# Editing a minibinder against a bacterial DUF192 domain-containing protein

Target, a bacterial DUF192 domain-containing protein: MIGTPRLYHTTSGACLAERLEIANTAWTRLCGLMFRRALAQGHALWIRPCNGVHTFWMRFAIDVVYLDREMRIVKLIENLRPFRLTMPQRAARSVIELPAHTIVQTGIQLGDQLRAVREGA

Starting binder: DDYTPAEKPAAIIATAILLAVVSEFTEELEAKIGFKAKTNIAYFFIDFKSGKWIEVRVNVETKGIEVKSNSEENRKTALRAVKEFLGV

Backbone model:
Amino acid sequence: MIGTPRLYHTTSGACLAERLEIANTAWTRLCGLMFRRALAQGHALWIRPCNGVHTFWMRFAIDVVYLDREMRIVKLIENLRPFRLTMPQRAARSVIELPAHTIVQTGIQLGDQLRAVREGA
Amino acid sequence: DDYTPAEKPAAIIATAILLAVVSEFTEELEAKIGFKAKTNIAYFFIDFKSGKWIEVRVNVETKGIEVKSNSEENRKTALRAVKEFLGV
């Protein structure tokens, strides 16, 4: 288990991702999920800092969750297709990218709290 | 798939340049991006809701820049942003 936390929806207690990858360098934040074949169920990418996303050179659609500094949801985008660019979201400090349809399947909403938890918590 | 090892670094650089350019504008826009490996040209097309547009071509090896637009103000802004990013 090499350092990847789990992502939880505090309101419901549900686990949104069992493997939460973190992109926190200039390079990893720019690359994101570029060139990957898929984002598997139970996997997510947390990009921080970040207030806008692009899907250039991606091969699949994703769901996007914008978070403030306390990891409260301030914007949701369902099924963002490849080769798109979003406008900056002033309230956002980070973004989590999830497999497409995760928002509908889990029912997460604006204002909900998320939490990243390392194994054993 | 469609990307060679040489195309991935160029695609990343092209994306970074495009993001630098679009950061100069607050108007709602859409963007397209591409890269021609044979000539090392990254190209972007930015389409604003107003009907204005910008077309940028950058040789990522030589740092040659060509910018076209139906708005001279936007052309100058985009050119400045690309030059600043590339350090030229």

All structures and binding effects here are computed predictions that would need confirming by experiment.

## Variant 1: Y3Q and L19N

In the starting design, our first running best, binder loop residue Tyr3 rests against target Phe35 and Trp57. Leu19, in the binder's first helix, grazes target Leu30, His54 and Leu85.

Together, Y3Q and L19N are predicted to be strongly unfavorable for binding. The variant cannot be placed reliably on the target, so its contacts are unknown. Both edits trade a largely nonpolar side chain for an amide, which probably suits these greasy neighbors poorly.

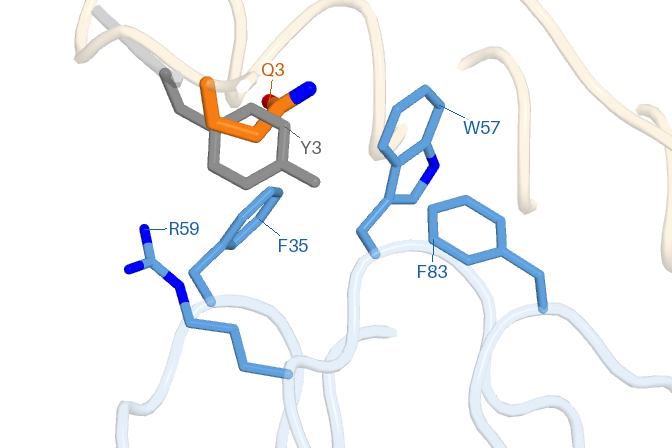
Y3Q beside target Phe35, Trp57, Arg59 and Phe83, with the old side chain gray, the new one orange and target residues blue. Dashes in these pictures mark polar contacts in a single prediction; a bond that most other predictions lack is treated as absent in the text.

## Variant 2: L19I

This edit replaces binder Leu19, which lightly touches target Leu30, His54 and Leu85, with its isomer.

The computed effect of L19I on binding is strongly unfavorable. Ile19 only brushes target Leu30, and binder Thr15 and Ala16 both lose their packing against that residue. Isoleucine branches closer to the backbone than leucine, which may disturb how the helix seats.

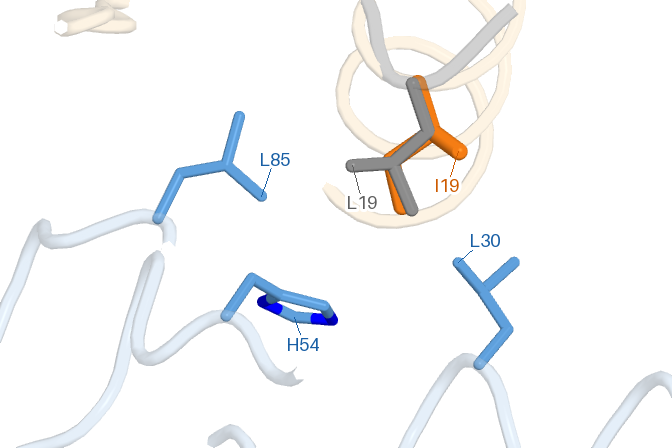
L19I with target Leu30, His54 and Leu85.

## Variant 3: A31N and I33Y

Both positions lie in the binder's first strand. Ala31 just reaches target Phe56 and Phe83, while Ile33 nestles among target Phe56, Trp57 and Phe83.

Placed in the running best, these edits shift predicted binding sharply for the worse. No trustworthy bound arrangement emerges. Tyrosine may be too bulky for this aromatic cluster, or asparagine too polar, but the pair cannot separate those possibilities.

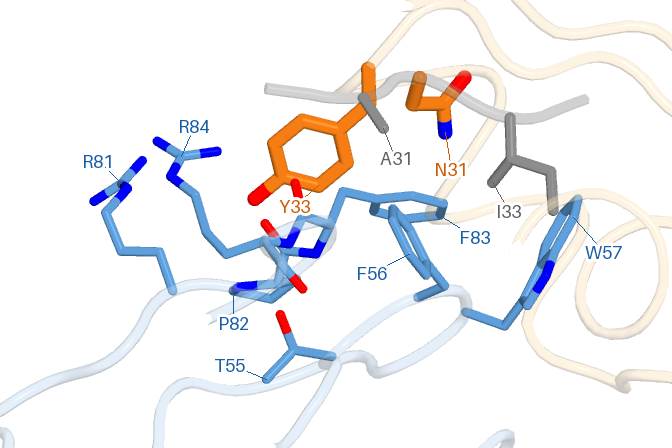
I33Y and A31N laid onto the earlier design's pose, with target residues including Phe56, Trp57 and Phe83.

## Variant 4: T26L and A31S

Binder loop residue Thr26 skims target Met87, and binder Ala31 lies at the edge of target Phe56 and Phe83.

In modelled binding, these edits make the binder far inferior to the running best. Leu26 meets target Pro88, while Ser31 has no lasting contact. Binder Ile33 leaves target Trp57 and Phe83, and binder Thr15 trades target Leu30 for Phe56. Binder Leu19 and Phe35 gain packing, but it apparently cannot make up for these losses.

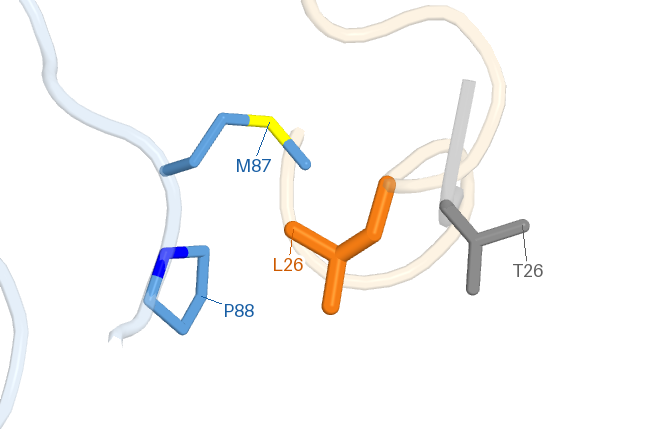
T26L with target Met87 and Pro88.

## Variant 5: K8G and L18Y

Along the binder's first helix, Lys8 lies against target Phe35 and Leu18 against target Phe56.

As a result of K8G and L18Y, much of the predicted affinity is lost. The complex is too uncertain to inspect. Glycine removes the lysine's hydrocarbon stem and tends to loosen helices, while tyrosine may crowd target Phe56. Either could be responsible.

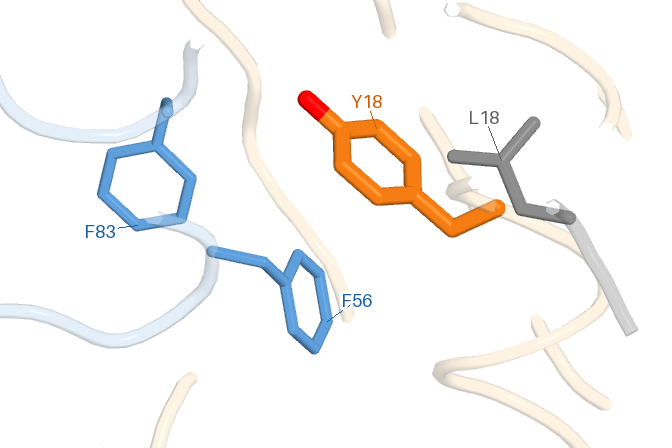
L18Y with target Phe56 and Phe83.

## Variant 6: A16S and T26W

Ala16, in the binder's first helix, sits against target Leu30, and binder Thr26 makes glancing contact with target Met87.

This pair is expected to lower affinity. Trp26 spreads over target Leu85, Met87 and Pro88, and binder Phe35 gains target Phe56 and Trp57. However, Ser16 only grazes target Leu30, binder Ile12 and Thr15 stop packing there, and binder Ile33 loses target Trp57. The added contacts seem not to repay a loosened helix.

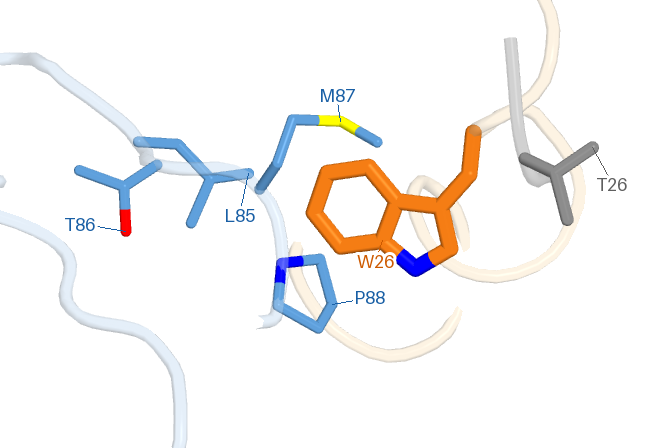
T26W with target Leu85, Thr86, Met87 and Pro88.

## Variant 7: F35T

The binder has its own Phe35, in the first strand, which makes faint contact with target Trp57.

F35T is predicted to be unfavorable for binding. Thr35 settles against target Trp57 and Phe83, the very residues that binder Ile33 now loses. Binder Thr15 and Leu19 gain target Phe56 and Leu85, respectively. Plausibly the strand shifts, leaving a partly polar threonine as a poor substitute for isoleucine among the rings.

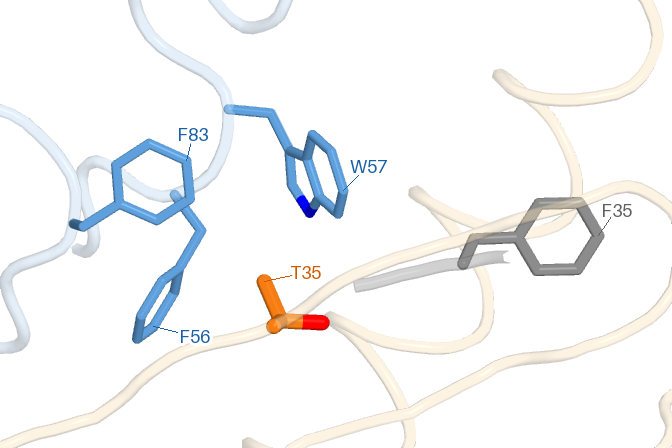
F35T with target Phe56, Trp57 and Phe83, the old binder laid onto the new pose.

## Variant 8: E66Y

Glu66, in the binder's fourth strand, has no persistent contact with the target.

The computed effect of E66Y on binding is essentially nil, and the starting design remains the running best. Tyr66 also stays clear of the target, which probably explains why exchanging a charge for a ring matters so little.

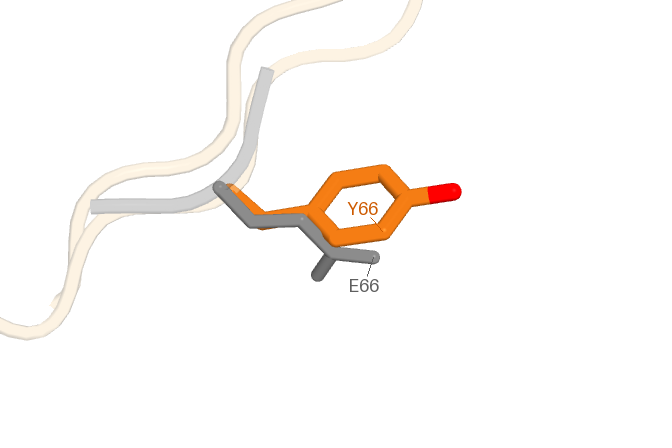
E66Y, with no target residue close enough to draw.

## Variant 9: P9A

Pro9 sits early in the binder's first helix and does not engage the target.

Placed in the running best, P9A shifts predicted binding favorably and is carried forward. Ala9 does not engage the target either, but binder Ile12 gains target Met34, while binder Thr15 loses its hydrogen bond to target Trp57. Alanine supplies the backbone NH that proline lacks, so the benefit may come indirectly from a more regular helix.

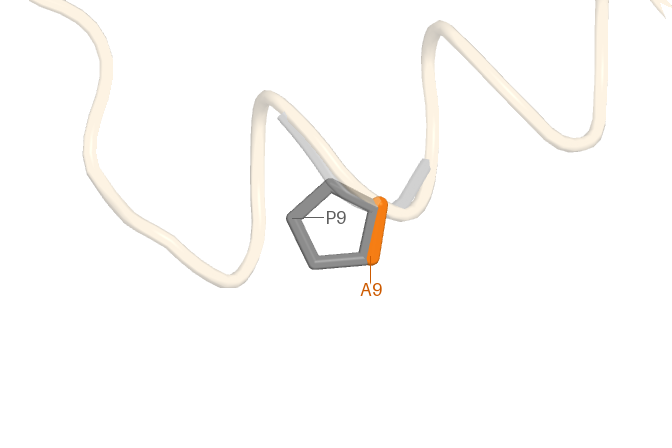
P9A, with no target residue near enough to show.

## Variant 10: A31V and V56A

In the new running best, binder Ala31 brushes target Phe56 and Leu85. Val56, in the binder's third strand, has no regular target partner.

In predicted binding, this variant is superior to the running best, and both edits are kept. Val31 fits against target Phe56 and Leu85, which also gain packing from binder Thr15 and Leu19, respectively. Ala56 remains off the interface. Valine plausibly fills a hydrophobic gap, although neither edit is tested alone.

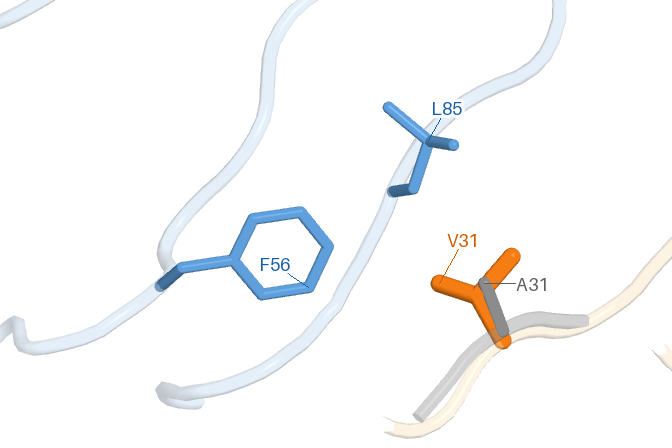
A31V with target Phe56 and Leu85.

## Variant 11: A20S

Ala20 belongs to the binder's first helix but makes no sustained target contact.

With A20S, predicted affinity is neither appreciably gained nor lost, and the edit is not kept. Ser20 likewise finds no partner, and binder Thr15 loses its packing against target Leu30. A small polar group seems tolerable here, and losing that Thr15 contact need not be costly in itself.

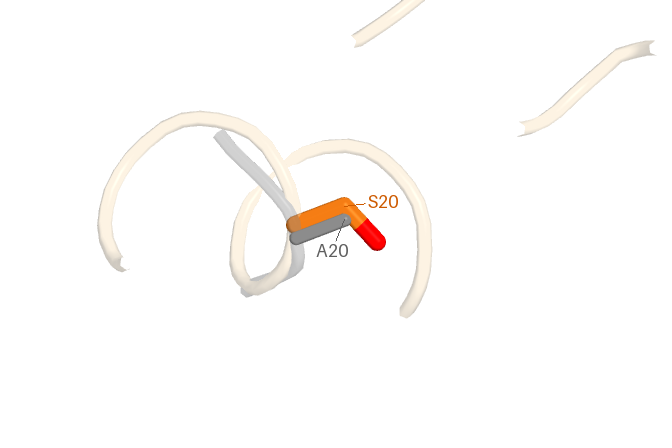
A20S, with no target residue within drawing range.

## Variant 12: K8Y and L29S

Binder Lys8 leans on target Phe35, while Leu29, in the binder's first strand, skims target Leu85 and Met87.

These edits are expected to lower affinity greatly. Tyr8 still meets target Phe35, but Ser29 has no stable contact. Binder Ile12 loses target Met34, and binder Thr15 loses target Leu30 and Phe56. The larger ring may displace the helix, or removing the leucine may weaken nonpolar support for the interface.

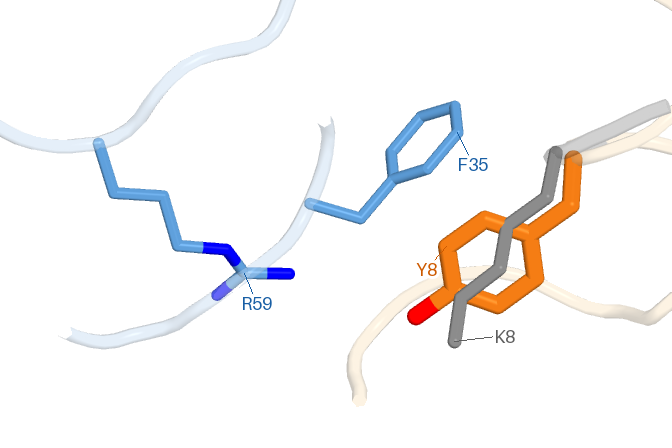
K8Y with target Phe35 and Arg59.

## Variant 13: K8R and I33L

Both edits preserve chemical class. Binder Lys8 contacts target Phe35, and binder Ile33 spans target Phe56, Trp57 and Phe83.

The pair is predicted to be strongly unfavorable for binding. Arg8 keeps target Phe35 but brings its positive charge near target Arg59, and Leu33 retains only target Phe56. Target Trp57 gains a hydrogen bond from binder Thr15 and packing from binder Phe35. Charge repulsion, a poorer fit among the rings, or both may outweigh those gains.

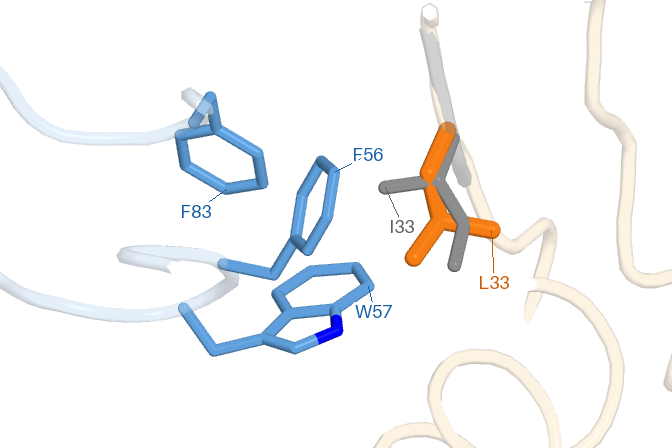
I33L with target Phe56, Trp57 and Phe83.

## Variant 14: A20S and A37V

Neither binder Ala20 in the first helix nor binder Ala37 in a loop consistently touches the target.

The computed effect of this pair on binding is about neutral, so the running best stands. Both new side chains stay off the interface. Binder Tyr3 gains target Arg59, while binder Ile12 loses target Met34 and binder Thr15 loses target Leu30. These changes may roughly cancel.

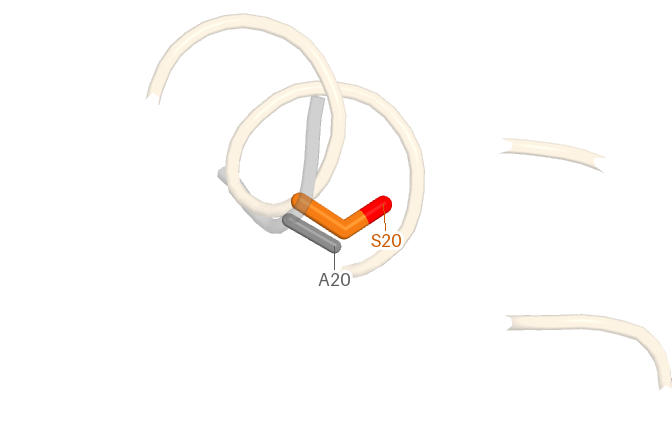
A20S in this variant, with no target residue close enough to draw.

## Variant 15: K76E

This edit reverses the charge of Lys76, which lies in the binder's second helix without a target partner.

Placed in the running best, K76E leaves predicted binding about where it was and is not adopted. Glu76 has no partner either, so the charge is probably too remote to matter.

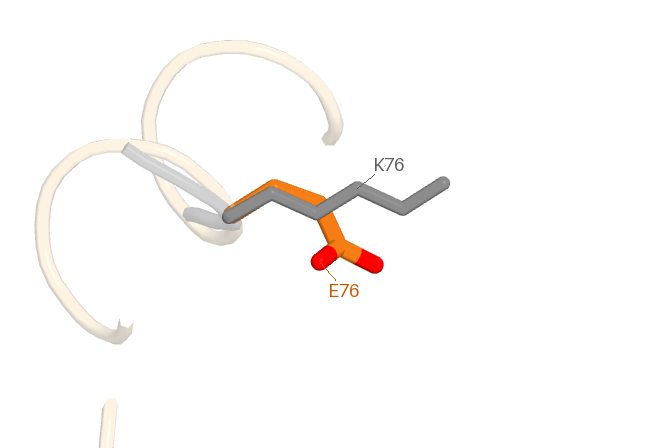
K76E, with no target residue near enough to show.

## Variant 16: F35A and A37V

Binder Phe35 only grazes target Trp57, and binder Ala37, in the following loop, makes no lasting contact.

In modelled binding, these edits make the binder superior to the running best, and both are kept. Ala35 tucks against target Trp57, Val37 stays off the target, and binder Tyr3 gains target Arg59. A37V appears neutral alongside A20S, which points toward F35A, though that edit is never tested alone. A methyl group may let the strand approach closely while preserving the binder's Ile33 contacts, which threonine disrupts.

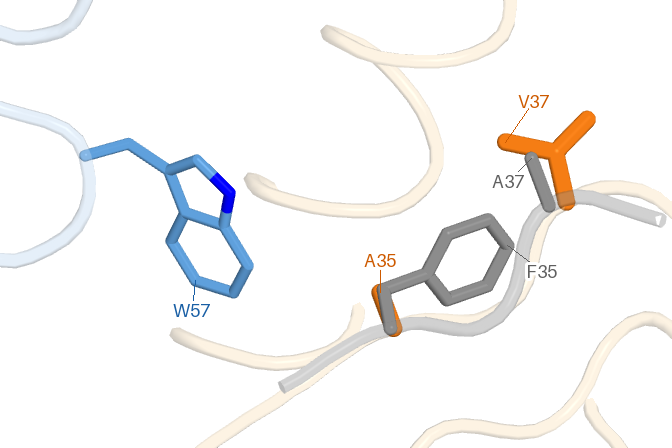
F35A and A37V with target Trp57.

## The overall best design

Variant 16 is the overall best. It carries P9A, A31V, F35A, A37V and V56A, and is predicted to bind far better than the starting design, with a confidently modelled interface.

Final binder: DDYTPAEKAAAIIATAILLAVVSEFTEELEVKIGAKVKTNIAYFFIDFKSGKWIEARVNVETKGIEVKSNSEENRKTALRAVKEFLGV

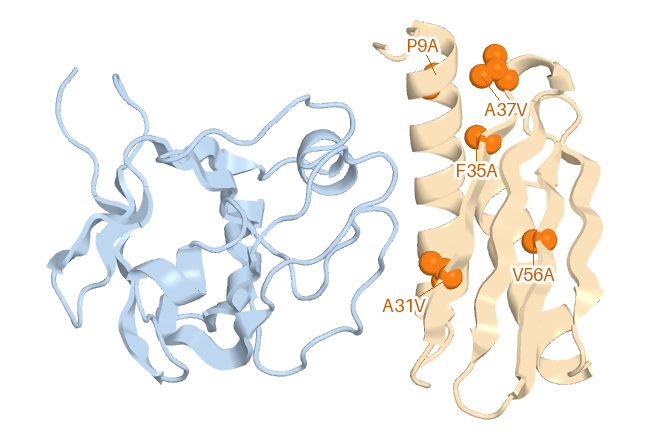
The whole final complex, with the target pale blue, the binder pale orange and side chains that differ from the start as orange spheres.

## What this target wants from a binder

The predictions favor a closely fitted, mostly nonpolar face built from the binder's first helix and first strand. On the helix, Lys8, Ala11 and Ile12 gather around target Phe35, with Ile12 also reaching target Trp27, Leu30 and Cys31. Binder Thr15 meets target Leu30, His54 and Phe56, while binder Leu18 and Val22 cover target Phe56 and Leu85, respectively. Ahead of the helix, binder Tyr3 lies against target Phe35, Trp57 and Arg59, and binder Asp2 forms a salt bridge with that arginine.

On the binder's strand, the favored combination is valine at 31, isoleucine at 33 and alanine at 35, together covering target Phe56, Trp57, Phe83 and Leu85. The predictions also prefer alanine to proline at binder position 9, and leucine to isoleucine at 19.

They disfavor variants with polar replacements at binder positions 3, 16, 19, 29, 31 or 35, larger residues at 18 or 26, or the tested substitutes for Lys8 and Ile33, although most of that evidence comes from paired edits. Above all, they favor added contacts that leave binder Ile33 seated among the target's aromatic rings.